Edits to a nanobody modelled against a methylated-DNA-[protein]-cysteine S-methyltransferase domain

The target is the methylated-DNA-[protein]-cysteine S-methyltransferase DNA binding domain-containing protein, or one domain of it.

Target sequence: MEQGTFTDQVYQVVARIPYGRVATYGQIAFFIGAPRSARQVGNALSHTPSFLSLPCHRVVNRLGRTAPGWTEQRRLLEGEGVSFRENGTVDLARSLWRPEE

Starting nanobody sequence: QVQLQESGGGLVQPGGSLRLSCTASESIKSIVIMGWYRQISGKERELVARISYIIDKIDYSDSVKGRFTITRDNTKNTVYLQMNSLKRGDTAVYYCNAQLWIRGVESEIWGQGTQVTVSS

All structures and binding changes described here come from computational prediction, and none has been measured.

The starting binder, numbered sequentially along its chain, serves as the reference, the best design so far. The first step alters its CDR3 with lysine in place of Trp101, which rests against target Gln27, Phe30 and Phe31, and tryptophan in place of Arg103, which contacts target Arg98 and Glu100. Its predicted grip is thereby greatly loosened, and no reliable binding pose emerges. A charged lysine probably suits the aromatic patch poorly, although either edit could be responsible.

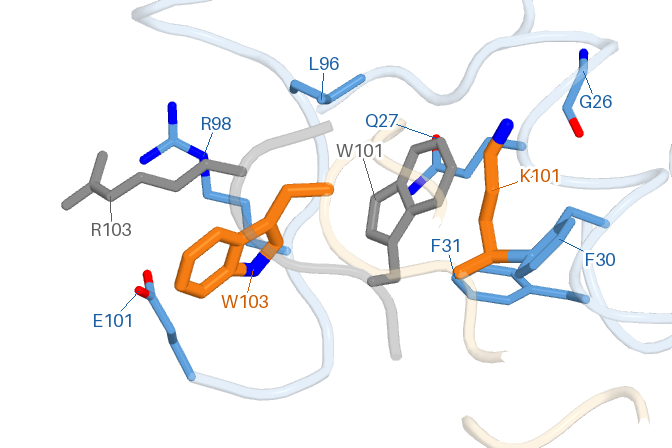
Lysine in place of Trp101 and tryptophan in place of Arg103 near target Phe30, Phe31 and Arg98, with old side chains gray, new ones orange and target residues blue. Here and below, any dashes link polar atoms that lie close in one sampled model; the text goes by what most predictions agree on, which may be fewer bonds.

The next step puts asparagine in place of Ile33, a CDR1 residue grazing target Phe30, Phe31 and Gly33, and tyrosine in place of Glu106, which lies against target Phe30 from CDR3. Put simply, the binder is predicted to stick far less tightly. The model cannot place it with confidence, so the cause remains unclear.

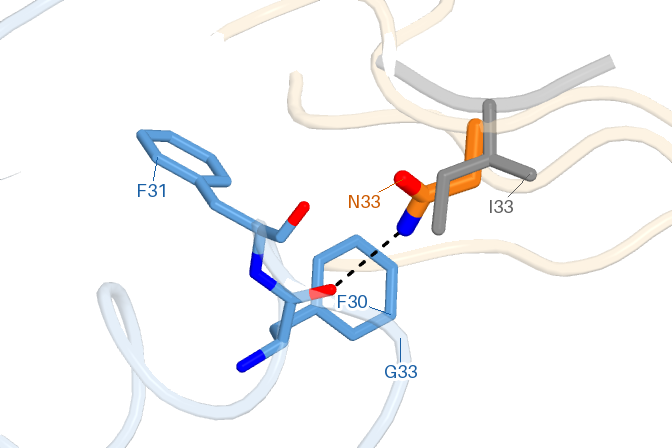
Asparagine in place of Ile33, with target Phe30, Phe31 and Gly33.

Methionine in place of Glu106, beside target Phe30, is then tried alone. The binding outlook is likely to be strongly negative. Methionine still meets that ring, and binder Ser52 and Ile54 gain contacts with target Phe31 and Pro99 respectively, so the contacts do not explain the loss.

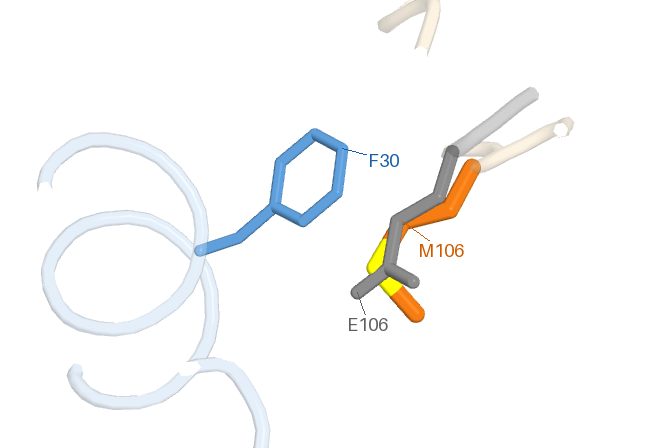
Methionine in place of Glu106, with target Phe30.

The binder is next altered by valine in place of Ile58 in CDR2 and serine in place of Gly104 in CDR3, residues that only brush target Gln3 and Leu96 respectively. Its modelled hold weakens. Valine keeps no lasting contact, while serine still skims target Leu96. Shorter reach or reduced loop flexibility could be the reason.

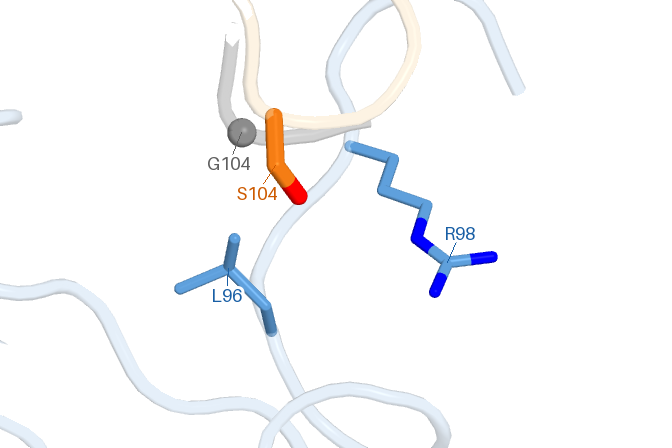
Serine in place of Gly104, with target Leu96 and Arg98.

Another step combines leucine in place of Arg50, a CDR2 residue hydrogen-bonded to the backbone of target Gly33, with valine in place of Glu106, next to target Phe30. In short, the binder is expected to stick much less tightly. Valine retains the ring contact, but leucine loses touch with the target. Its side chain cannot donate a hydrogen bond, which may account for part of the decline.

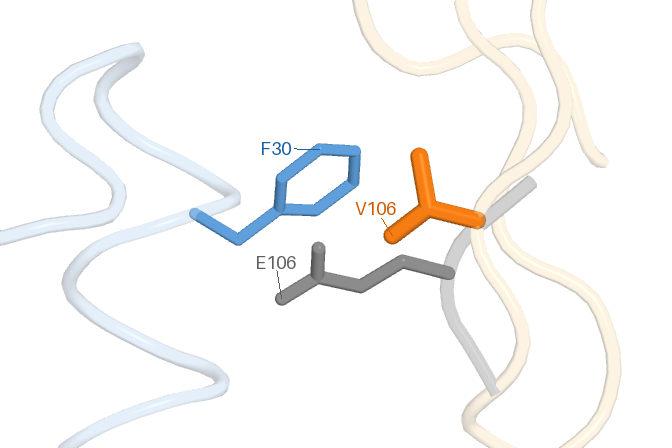
Valine in place of Glu106, with target Phe30.

Asparagine in place of Lys29, which meets target Glu100 from CDR1, is paired with threonine in place of Ile55, which nestles among target Gln9, Gln12, Val13 and Ile32 from CDR2. The predicted outlook is sharply negative, with no dependable pose. Threonine may fill this partly hydrophobic site poorly, but the lysine's charge is removed at the same time.

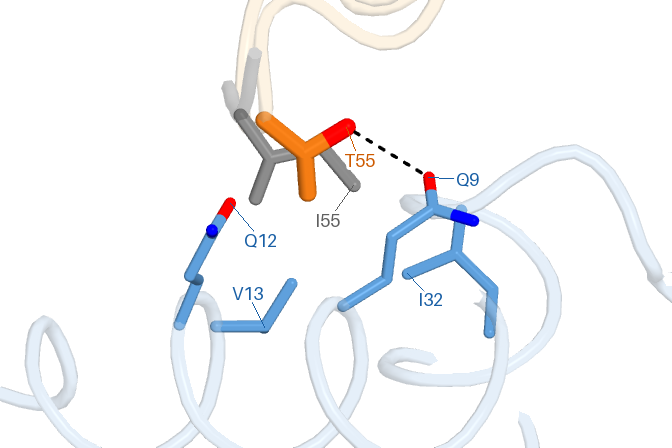
Threonine in place of Ile55, with target Gln9, Gln12, Val13 and Ile32.

The binder then receives isoleucine in place of Glu106, the neighbour of target Phe30. Its computed grip loosens. The ring contact persists, and binder Ile33 and Ile54 now press on target Phe30 and Pro99 respectively. Added hydrophobicity here does not seem to be enough to improve binding.

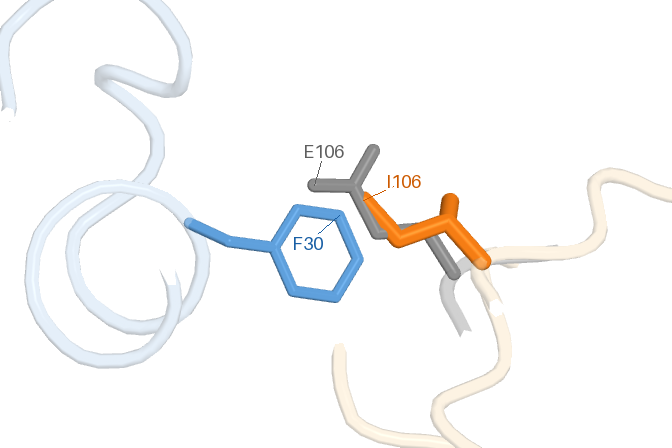
Isoleucine in place of Glu106, with target Phe30.

The following step puts proline in place of Gly104, at the edge of target Leu96. Put simply, this is predicted to make the binder stick far less tightly, and its position on the target becomes uncertain. Together with the serine variant, this suggests that CDR3 needs a backbone shape most accessible to glycine.

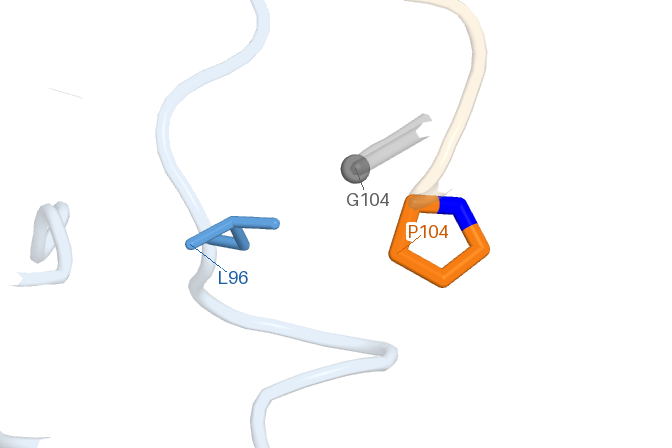
Proline in place of Gly104, with target Leu96.

Arginine in place of Ile102 changes a CDR3 residue that makes only glancing contact with target Glu100. The binding outlook is likely positive. Arginine settles against that glutamate, plausibly because a long, positive side chain suits the target's acidic tail. This design becomes the reference.

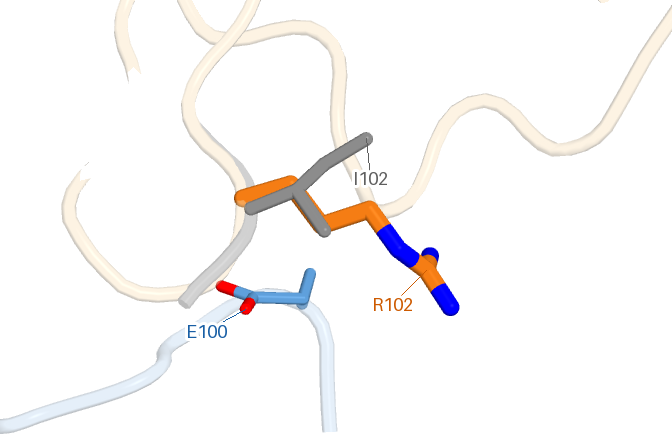
Arginine in place of Ile102, with target Glu100.

The new reference is altered by valine in place of Ile54, a CDR2 residue that leans on target Phe31 and hydrogen-bonds through its backbone to target Arg16. Its predicted grip slackens. Both contacts survive, so the smaller side chain may simply fill the space less well.

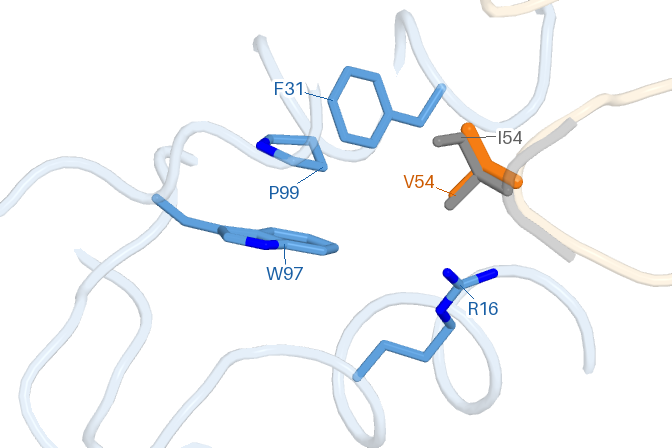
Valine in place of Ile54, with target Arg16, Phe31, Trp97 and Pro99.

Next comes tyrosine in place of Arg103, which in this reference forms a salt bridge with target Glu101 and a backbone hydrogen bond to target Glu100, while lying near the like-charged target Arg98. In plain terms, the binder is expected to stick less tightly. Only the backbone bond remains, and binder Arg102 slips off target Glu100. The lost attraction probably outweighs any relief from repulsion.

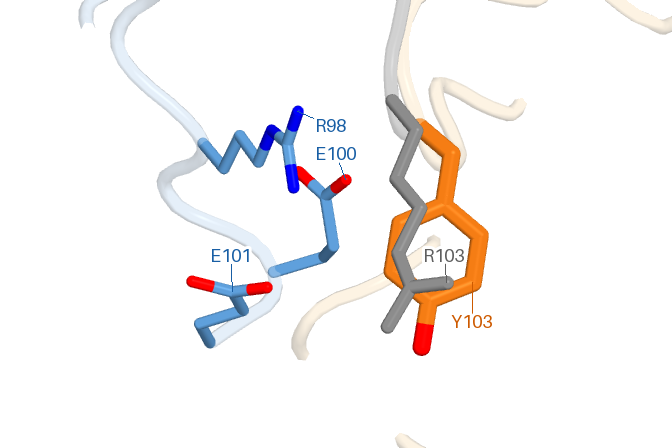
Tyrosine in place of Arg103, with target Arg98, Glu100 and Glu101.

Glycine in place of Ser30, a CDR1 residue just reaching target Glu100, accompanies proline in place of Glu106, against target Phe30. The outlook for binding is likely neutral, and the reference stays. Both positions keep their contacts, although binder Lys29, Arg50 and Asp56 lose some of theirs. Glutamate thus appears dispensable at position 106, at least in this pairing.

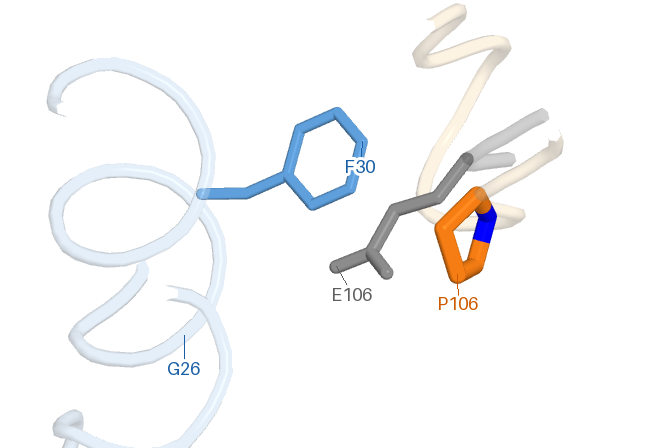
Proline in place of Glu106, with target Gly26 and Phe30.

The binder is then altered in CDR2 by lysine in place of Arg50, which packs against and hydrogen-bonds to target Gly33, and threonine in place of Asp56, whose backbone bonds to target Gln12. Its modelled grip is loosened. Both hydrogen bonds persist, threonine reaches target Met1, and binder Ile58 bonds to target Gln3. Lysine, however, gives up the packing on target Gly33, a possible cause.

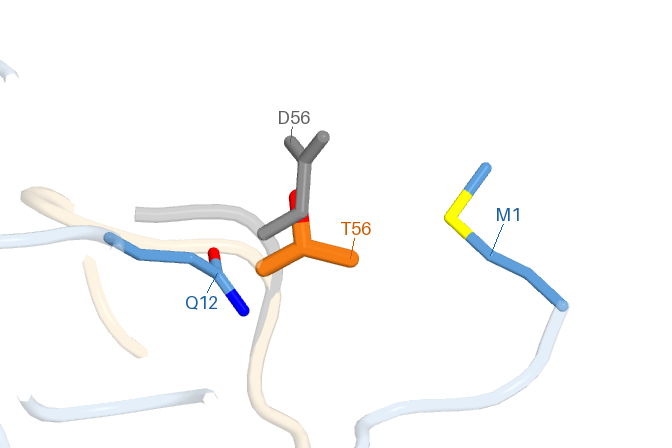
Threonine in place of Asp56, with target Met1 and Gln12.

A further step puts leucine in place of Ile55, seated among target Gln9, Gln12, Val13 and Ile32, and tyrosine in place of Asp56, the backbone partner of target Gln12. Simply put, the binder is predicted to stick far less tightly, and no convincing pose is found. Altered branching or added bulk may disturb this turn of CDR2.

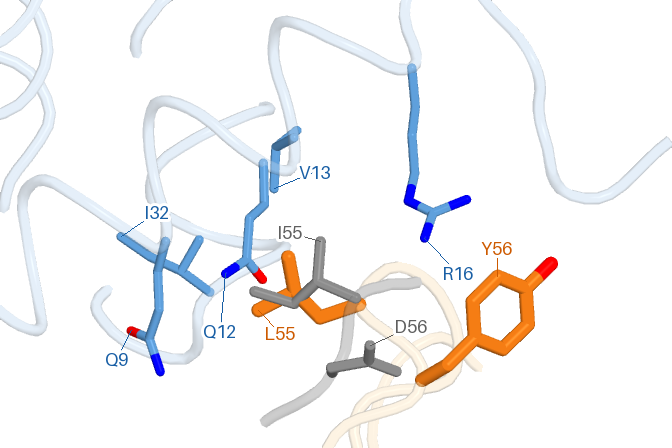
Leucine in place of Ile55 and tyrosine in place of Asp56, with target Gln9, Gln12, Val13, Arg16 and Ile32.

Glutamine in place of Asp56, again at target Gln12, is combined with valine in place of Glu106, at target Phe30. The computed outlook is strongly negative. Valine keeps its contact, but glutamine loses the backbone bond and merely grazes target Gln3. Binder Ser30 and Ile58 gain contacts as binder Arg50 and Arg102 lose packing, suggesting a less favorable seating that cannot be assigned to either edit.

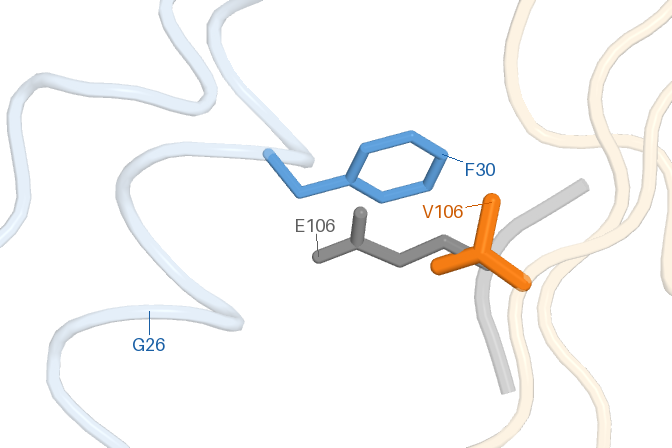
Valine in place of Glu106, with target Gly26 and Phe30.

The binder next takes alanine in place of Gln99, a CDR3 residue lying against target Phe30. Its predicted grip is kept much as it was, and the reference is unchanged. Alanine still meets the ring, so the glutamine's amide probably contributes little.

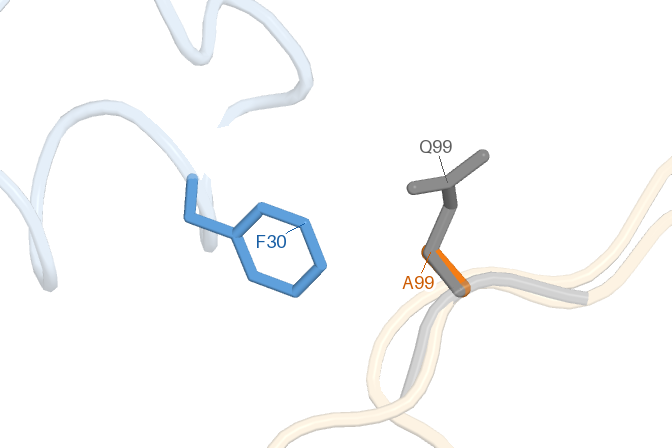
Alanine in place of Gln99, with target Phe30.

Lysine in place of Arg50, the partner of target Gly33, is now tried alone. Put simply, the binder is expected to stick less tightly. The hydrogen bond again survives without the packing. Since the charge is conserved, arginine's broad, flat guanidinium group is probably what suits this stretch of backbone.

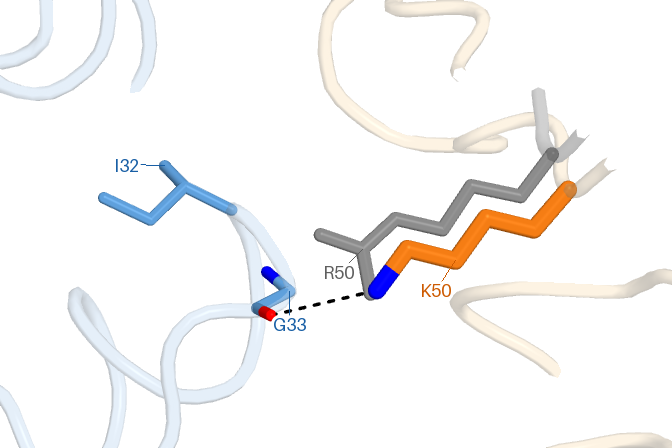
Lysine in place of Arg50, with target Ile32 and Gly33.

Leucine in place of Ile33, which lightly touches target residues Phe30 to Gly33, joins phenylalanine in place of Trp101, which rests on target Gln27, Phe30 and Phe31. The binding outlook is likely positive. Leucine remains peripheral, while phenylalanine keeps the old contacts and adds target Leu96 and Pro99. Binder Arg103 moves clear of target Arg98, though binder Lys57 loses its bond to target Ile32 and binder Arg102 its packing on target Glu100. The smaller ring may fit better, but neither edit is tested alone. Both pass into the new reference.

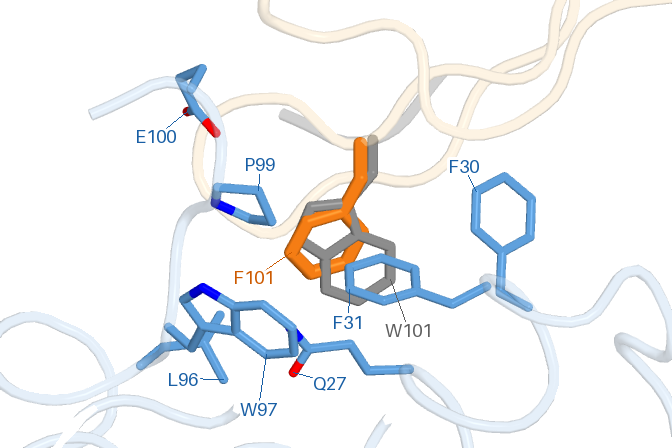
Phenylalanine in place of Trp101, with target Gln27, Phe30, Phe31, Leu96 and Pro99.

This reference is altered by leucine in place of Ser52, a CDR2 residue scarcely in contact with target Phe31. Its predicted grip is thereby tightened. Leucine lodges against target Gln9 and Ile32, probably filling space that serine leaves open. Binder Lys57 leaves target Gln9, but binder Asp59 now hydrogen-bonds to it, binder Arg50 bonds to the backbone of target Ile32, and binder Ile54 reaches target Trp97. The edit is kept.

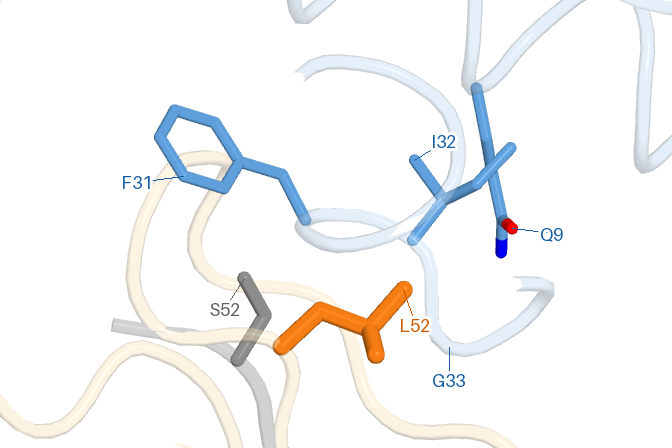
Leucine in place of Ser52, with target Gln9, Phe31, Ile32 and Gly33.

The best design overall therefore carries Leu33, Leu52, Phe101 and Arg102. It is predicted to bind far better than the starting nanobody, with a confidently modelled interface.

Final nanobody sequence: QVQLQESGGGLVQPGGSLRLSCTASESIKSIVLMGWYRQISGKERELVARILYIIDKIDYSDSVKGRFTITRDNTKNTVYLQMNSLKRGDTAVYYCNAQLFRRGVESEIWGQGTQVTVSS

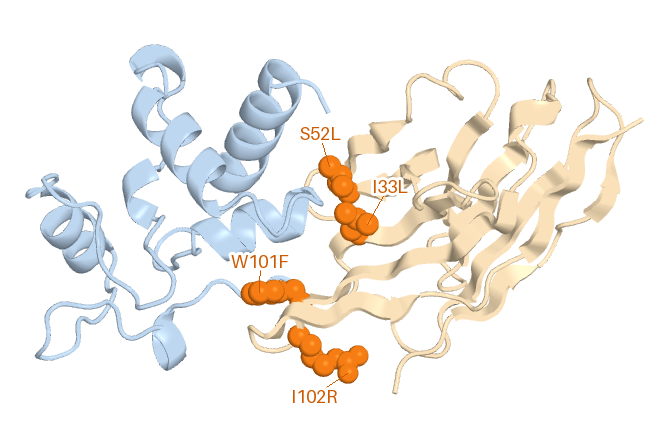
The whole final complex, with the target pale blue, the binder pale orange and side chains that differ from the start as orange spheres.

Taken together, the predictions favor a binder that covers target Phe30 and Phe31 with nonpolar side chains, using Val32 and an aromatic residue at position 101, where phenylalanine alongside Leu33 does best. In CDR2 they favor Leu52 against target Gln9 and Ile32, the full bulk of Ile54, and retention of Ile55 beside target Val13. Binder Arg50 and Asp59 supply hydrogen bonds to the backbone of target Ile32 and Gly33 and to target Gln9, respectively. Near the target's acidic tail, arginine is preferred at binder positions 102 and 103, although the packing of Arg102 does not persist in the final model.

The predictions argue against shortening binder Arg50 or Ile54 and against replacing Gly104. Changes at binder positions 55 and 56, and lysine at 101, also fare poorly, though only in combined edits. Binder position 99 tolerates alanine, and 106 tolerates proline alongside Gly30, but methionine or isoleucine at 106 weakens predicted binding despite the neighbouring aromatic ring.